The target is a DUF3253 domain-containing protein from leotiomyceta, possibly a single domain of it.

Target sequence: MEEPRDILYSHLSNLLNTREYPKTICPSEVARALSRSDLDLLHAESWRDTMPSIRELVWAMRDAGEVEILQKGEVLENDVGLEQIKGPIRARKTQP

Starting nanobody, numbered sequentially along the chain: EVQLVESGGGLVQAGGSLRLSCVASGITEPRYNNAWYRQPPGNERDWVATIYSTYVFYADSVKGRFTVSRDNAKNTLYLQMNSLEPEDTATYYCWDSIYGIWGQGTLVTVSS

Backbone model:
């Protein structure tokens, strides 16, 4: 683990891998799982400070085909950008 | 407004190399995630690679041949394509997943 963002990727990947398809996760579950030392490495005062970075990671993983993003139970089209959405989202690991 | 402009496409023989560039304008913080996609003639757009921070994810078909890099000072994303094959022929697009924006595309033709 060489970069602070590896912390987020590890937590997010672990949660996605353990959540049984078709169940979803909320990005805040990743943020709330961070330890004090995790937050220090990320230069975050609270778990809430990590939310923008986690959302960006989710979008990057969607582009890579590792996750799908849902809003109100519907999978978002792959051409929907992070800044184009309003309201809460959920994510789940894609099926091969 | 945010715009993405690709360049560097062209005709190359199989086994050759090309470097594509994608310049972003209208952004204030050059730390957004970017990806390369490609659309072969008559086919759907396929994911090629994504950069997130220092991590780069590659489609299996390009691993070991393509390399993504980013120059944040110039807001430029690069795709170095080596050992090109006729199957790499496509229009290559830069994608910003934060803004939901595509570039115009740059055509790469690999001849046998």
């Amino acid at each position: 683990m060489e970069e602070p963002r590896d912390i987020l990727y590890s937590h997010l990947s672990n949660l996605l891998n353990t959540r049984e398809y078709p169940k979803t996760i909320c990005p805040s579950e990743v943020a709330r799982a961070l330890s004090r030392s995790d937050l220090d490495l990320l230069h975050a005062e609270s778990w809430r400070d990590t939310m923008p970075s986690i959302r960006e990671l989710v979008w990057a993983m969607r582009d890579a085909g590792e996750v799908e993003i849902l809003q109100k139970g519907e999978v978002l089209e792959n051409d929907v950008g992070l800044e184009q959405i309003k309201g809460p989202i959920r994510a789940r690991k894609t099926q091969p | 407004e945010v715009q993405l402009v690709e360049s560097g496409g062209g005709l190359v023989q199989a086994g050759g190399s090309l470097r594509l560039s994608c310049v972003a304008s209208g952004i204030t913080e050059p730390r957004y995630n970017n990806a390369w996609y490609r659309q072969p003639p008559g086919n759907e757009r396929d994911w090629v690679a994504t950069i997130y921070s220092t991590y780069v994810f590659y489609a299996d078909s390009v691993k070991g041949r393509f390399t993504v890099s980013r120059d944040n000072a110039k807001n430029t994303l690069y795709l170095q394509m080596n050992s090109l094959e006729p199957e790499d022929t496509a229009t290559y697009y830069c994608w910003d997943s934060i803004y939901g924006i595509w570039g115009q595309g740059t055509l790469v033709t690999v001849s046998s």

All structures and binding changes here come from computer prediction, and none has been measured.

## Variant 1: Y52M

Y52M is predicted to diminish binding. In the parent, here the starting nanobody, Tyr52 of CDR2 lies against target Arg5, Glu56, Leu57 and Ala60. With methionine, the complex cannot be modelled reliably. A flexible chain may be a poor replacement for a broad, rigid ring on this largely helical surface.

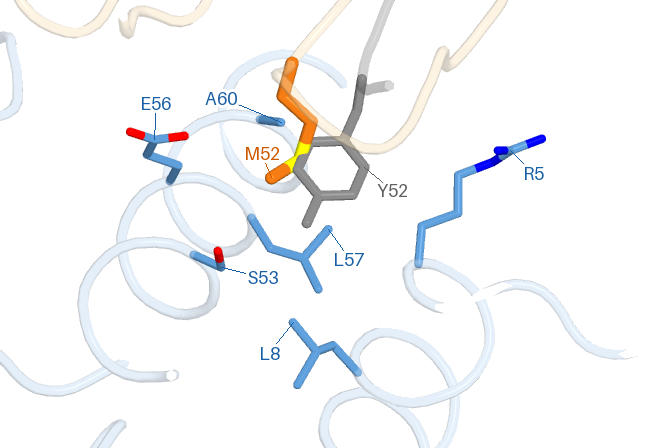
Y52M near target Arg5, Glu56, Leu57 and Ala60, with the old side chain gray, the new one orange and target residues blue. In every panel, a dashed line is a polar contact in that particular model; a bond that most other predictions lack is treated as absent in the text.

## Variant 2: R31F+I98Y

R31F+I98Y gives a large predicted loss. R31F removes a CDR1 positive charge near target Arg5, which ought to ease repulsion. Ile98 of CDR3, however, nestles against target Glu56, Leu82 and Glu83 and forms backbone hydrogen bonds with the latter two. Tyrosine might crowd this site, but no dependable binding arrangement emerges, and either substitution could be responsible.

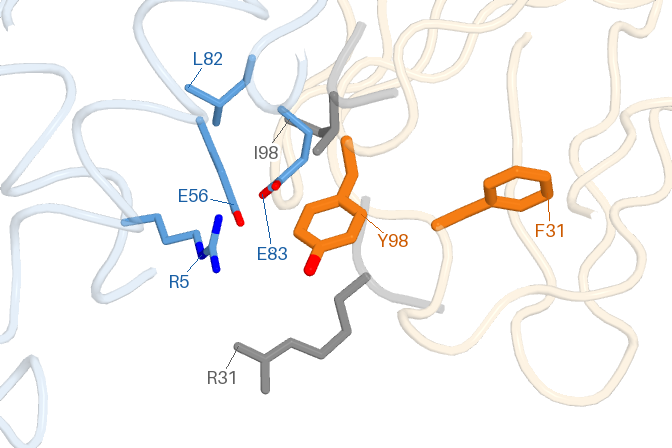
R31F+I98Y overlaid on the parent's pose, with target Arg5, Glu56, Leu82 and Glu83.

## Variant 3: I98R+G100F

The calculation strongly disfavors I98R+G100F. Arginine could in principle suit the target's nearby glutamates, but it gives up the compact hydrophobic shape of Ile98. Binder Gly100 only grazes target Gly81 and Gln84, and phenylalanine adds bulk and restricts the CDR3 backbone. The variant's placement is too uncertain to say which change matters.

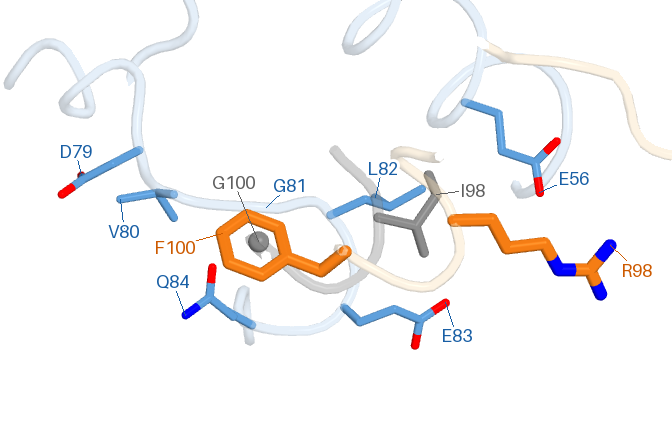
I98R+G100F near target Glu56, Gly81, Leu82, Glu83 and Gln84.

## Variant 4: T50V

T50V is predicted to boost binding. Thr50 of CDR2 rests on target Ala60, whereas valine also reaches Asp63 and Ala64. Exchanging a hydroxyl for a methyl keeps the size while probably suiting the nonpolar alanines better.

Elsewhere, binder Asn33 gains packing on target Glu56, while binder Trp47 loses its hydrogen bond to the target's Asp63 backbone and Tyr99 its packing on target Glu83. This variant becomes the parent.

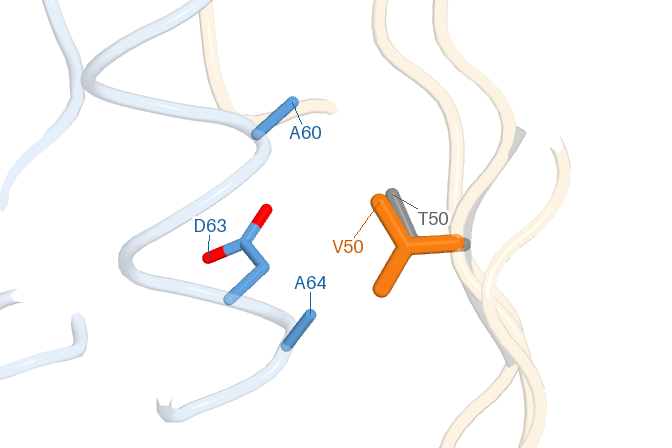
T50V beside target Ala60, Asp63 and Ala64.

## Variant 5: Y32F+N33D

Predicted binding is sharply reduced by Y32F+N33D. In the parent's CDR1, Tyr32 touches target Arg5, while Asn33 hydrogen-bonds to the backbone of target Glu56 and sits against that residue and Ala60. Aspartate lacks the amide donor and brings negative charge toward a glutamate. That is a plausible cause, though no trustworthy pose is found and Y32F may contribute.

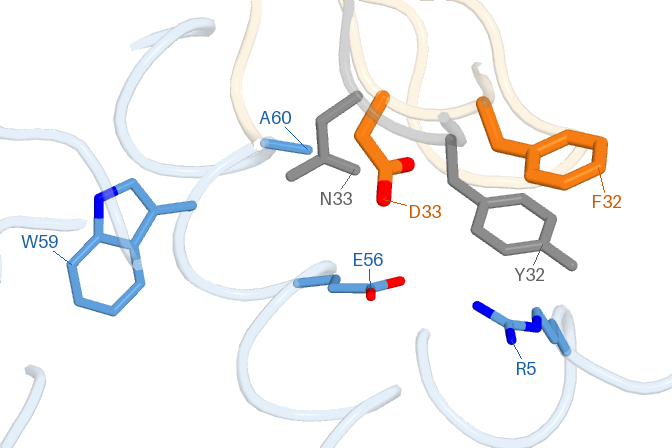
Y32F+N33D on the parent's pose, with target Arg5, Glu56, Trp59 and Ala60.

## Variant 6: Y52D+F57M

Y52D+F57M brings a steep predicted loss. Two CDR2 rings go at once: Tyr52, which covers target Glu56, Leu57 and Ala60 and hydrogen-bonds to the target's Ser53 backbone, and Phe57, which meets target Tyr9, Ala64 and Glu66. The model cannot place the variant with confidence. Lost packing and an aspartate near Glu56 could both be costly.

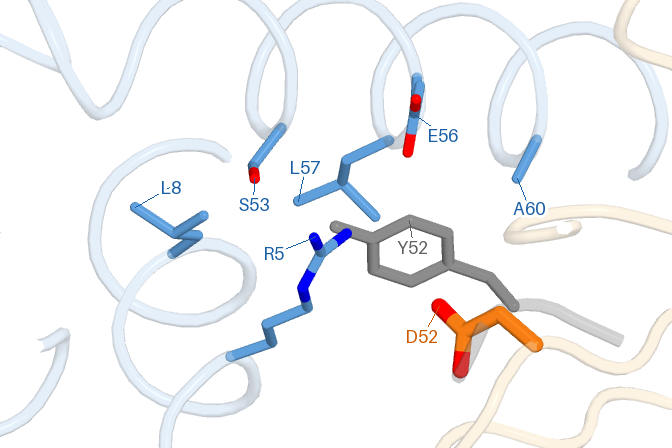
Y52D overlaid on the parent's pose, near target Ser53, Glu56, Leu57 and Ala60.

## Variant 7: N33W+Y55H

N33W+Y55H is heavily disfavored by the calculation. Tryptophan may be too large for the spot where binder Asn33 meets the target's Glu56 backbone. In CDR2, histidine offers less surface than Tyr55 to target Asp6 and Tyr9. Without a reliable modelled complex, both explanations remain tentative.

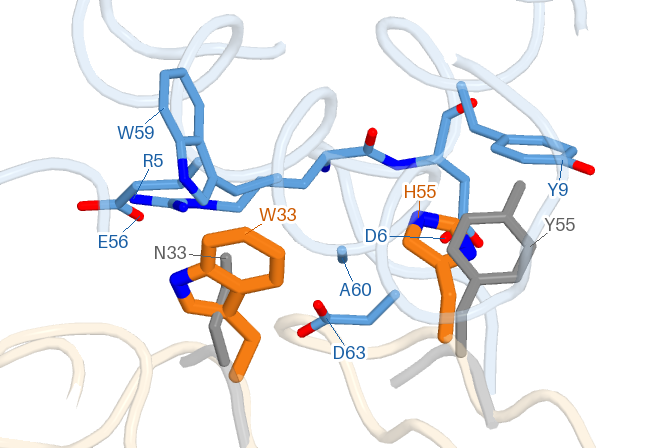
N33W+Y55H superimposed on the parent's pose, with target Asp6, Tyr9, Glu56 and Ala60.

## Variant 8: S53F+Y99K

S53F+Y99K yields a large predicted gain. In CDR2, Ser53 only brushes target Glu3 and Arg5, whereas phenylalanine settles against Arg5. In CDR3, Tyr99 offers a backbone hydrogen bond to target Gln84, whereas lysine lies along target Glu83 and forms a salt bridge with it.

Binder Tyr55 also gains a hydrogen bond to target Asp6, while binder Asn33 and Ser97 lose packing on target Glu56 and Trp59, respectively. The charge pairing is an attractive explanation, but neither substitution is tested alone. Both pass into the new parent.

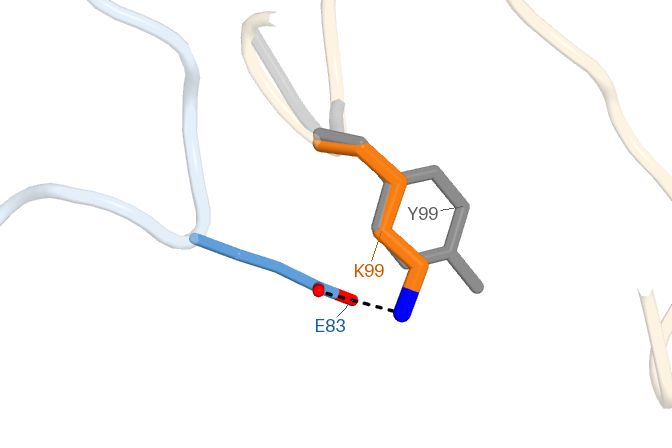
Y99K beside target Glu83.

## Variant 9: Y52E+S97L

With Y52E+S97L, predicted binding falls steeply. Binder Tyr52 now hydrogen-bonds to target Glu56 as well, so glutamate would trade that bond and the ring's packing for likely repulsion. Ser97 of CDR3 hydrogen-bonds to target Asp63, which a leucine side chain cannot do, and pairs with the backbone of target Leu82. No convincing pose remains to separate these effects.

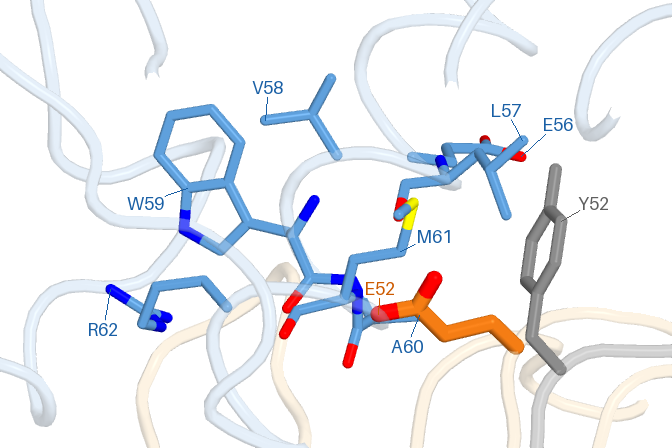
Y52E laid onto the parent's pose, with target Glu56, Leu57 and Ala60.

## Variant 10: V50T+K99R

V50T+K99R results in a predicted loss. Binder Thr50 again touches only target Ala60, consistent with the earlier preference for valine. Arg99 keeps the positive charge but merely skims target Glu83 and Gln84, without the salt bridge, suggesting that side-chain geometry matters alongside charge. Framework Tyr37 of the binder also loses a hydrogen bond to target Asp63.

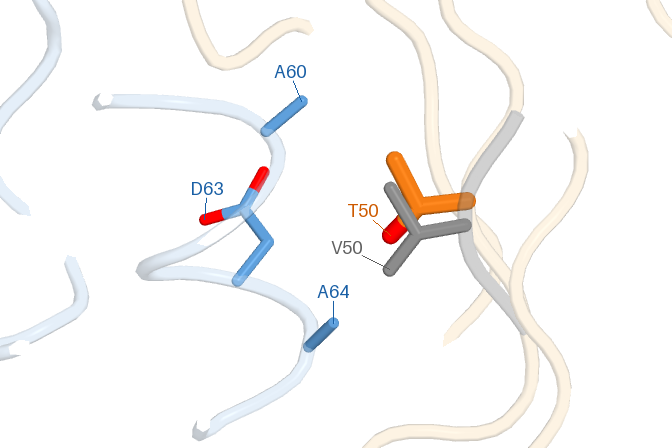
V50T beside target Ala60, Asp63 and Ala64.

## Variant 11: Y52V+F53A

Y52V+F53A is disfavored by the calculation. Binder Val52 meets target Tyr9, Ala60 and Met61, giving up the tyrosine's hydrogen bonds and its packing on Glu56 and Leu57. Binder Ala53 touches target Arg5 and Tyr9.

The nanobody seems to shift: its Thr54 gains a hydrogen bond to target Asp6, while its Tyr37, Trp47 and Val50 lose contact with target Asp63, Ala64 and Ala60, respectively. As with the other replacements of Tyr52, losing the ring is a likely cost.

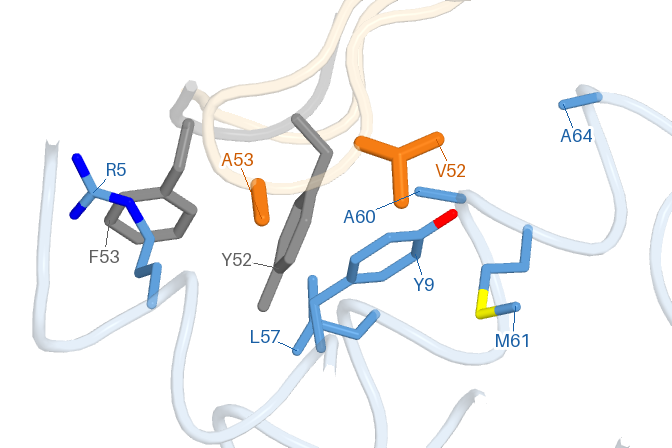
Y52V+F53A with the parent laid onto the new pose, near target Arg5, Tyr9, Ala60 and Met61.

## Variant 12: Y32R+Y55P

Y32R+Y55P is predicted to diminish binding. Binder Tyr32 has no persistent target contact in this parent, and arginine adds a salt bridge to target Glu56. Binder Tyr55, however, leans on target Arg5, Asp6 and Tyr9 and hydrogen-bonds to the first two, while proline hardly reaches Asp6. The lost contacts, or proline's constraint on CDR2, may outweigh the new charge pair.

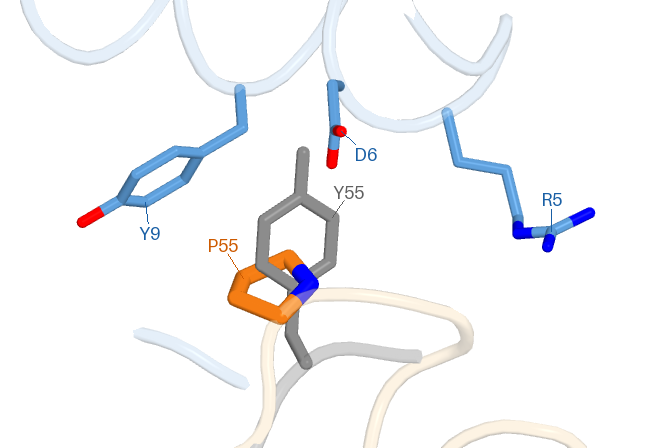
Y55P near target Arg5, Asp6 and Tyr9.

## Variant 13: V50K

V50K causes a large predicted loss. Binder Val50 fits against target Ala60, Asp63 and Ala64, and with lysine the model finds no credible arrangement. Although Asp63 offers an opposite charge, the site probably cannot house a long, charged chain. Together with the threonine comparison, this points to a small nonpolar residue.

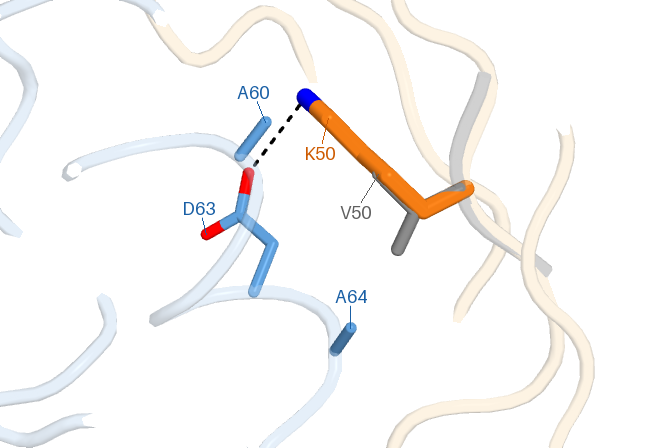
V50K near target Ala60, Asp63 and Ala64.

## Variant 14: N33G+I98F

Predicted binding is reduced by N33G+I98F. Binder Gly33 loses the asparagine's hydrogen bond to the target's Glu56 backbone and its contact with Ala60. Binder Phe98 keeps the packing and backbone bonds with target Leu82 and Glu83 but no longer touches Glu56. Both changes thus loosen contact with the same helix. Hydrogen bonds from binder Tyr37 to target Asp63 and binder Gly100 to target Gln84 also disappear.

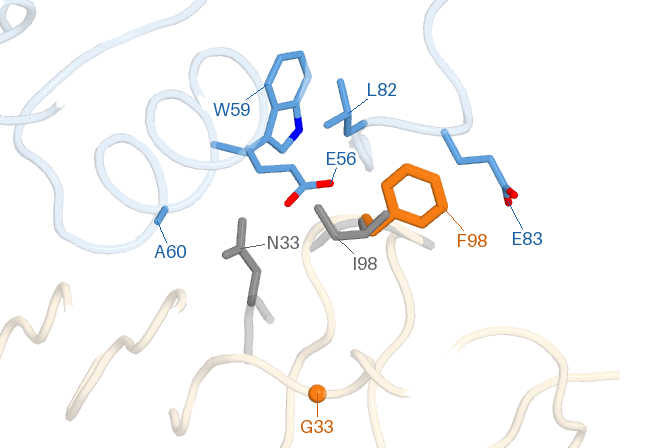
N33G+I98F with target Glu56, Ala60, Leu82 and Glu83.

## Variant 15: F53K+Y55I

F53K+Y55I produces a predicted gain. Binder Lys53 gives up the phenylalanine's packing on target Arg5 and finds no lasting partner. Binder Ile55 still rests on target Asp6 and Tyr9, but without the tyrosine's hydrogen bonds.

These contacts do not explain the improvement. They do suggest that the two rings are dispensable, and that the earlier proline variant lacked something other than those hydrogen bonds, perhaps packing on Tyr9. This variant becomes the parent.

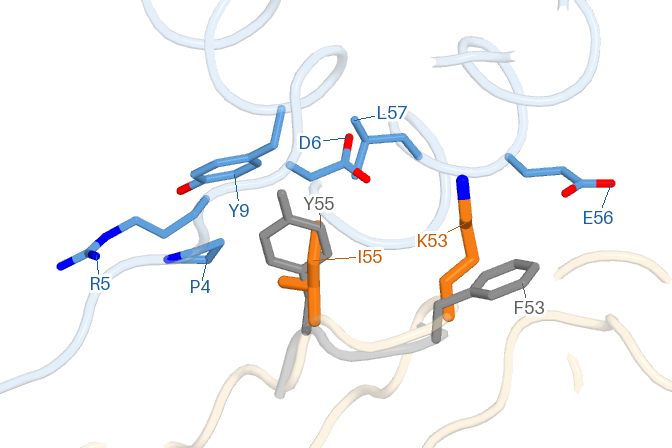
F53K+Y55I near target Arg5, Asp6 and Tyr9.

## Variant 16: Y32I

Y32I leaves predicted binding essentially unchanged. Isoleucine touches target Glu56, where binder Tyr32 has no stable contact, and binder Trp47 gains packing on target Asp63. These additions apparently count for little, and the parent is kept.

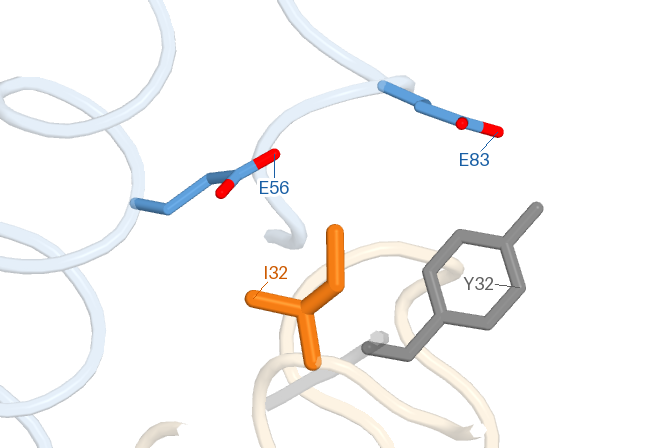
Y32I near target Glu56 and Glu83.

## The best design and what the predictions favor

The best design is variant 15, which carries T50V+S53K+Y55I+Y99K relative to the start. Its predicted binding is much improved, and its interface is modelled with confidence.

Final sequence: EVQLVESGGGLVQAGGSLRLSCVASGITEPRYNNAWYRQPPGNERDWVAVIYKTIVFYADSVKGRFTVSRDNAKNTLYLQMNSLEPEDTATYYCWDSIKGIWGQGTLVTVSS

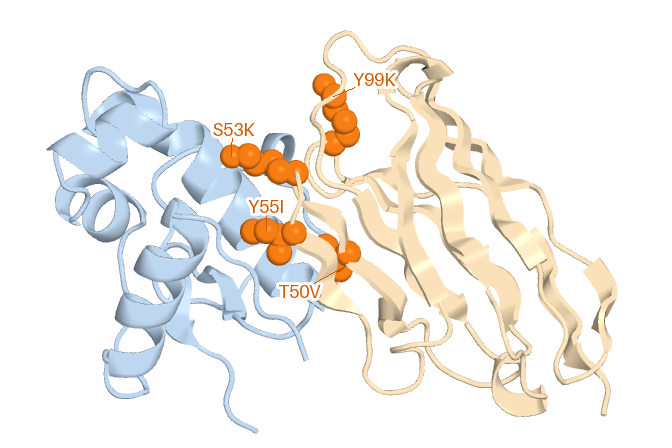
The whole final complex, with the target pale blue, the binder pale orange and side chains that differ from the start as orange spheres.

On the target helix spanning Glu56 to Ala64, the predictions favor a small nonpolar residue at binder position 50 and tyrosine at 52, the two preferences backed by single substitutions. Binder Asn33 supplies a hydrogen bond to the target's Glu56 backbone, while Tyr37 and Trp95, neither of them varied, donate to target Asp63. Target Tyr9 is covered by hydrophobic side chains, binder Ile55 and Phe57.

At target Leu82 to Gln84, the calculation favors a CDR3 that keeps its backbone hydrogen bonds through positions 97 to 100. The best design has a small serine at 97, a branched hydrophobe at 98 and lysine at 99 to pair with target Glu83. Binder positions 32 and 53 appear more tolerant.

The predictions argue against threonine or lysine at binder position 50 and against removing the ring at 52. With less certainty, since these changes come in pairs, they also disfavor acidic residues near target Glu56, replacing binder Asn33, proline at 55, arginine at 99 and extra bulk at 97, 98 or 100.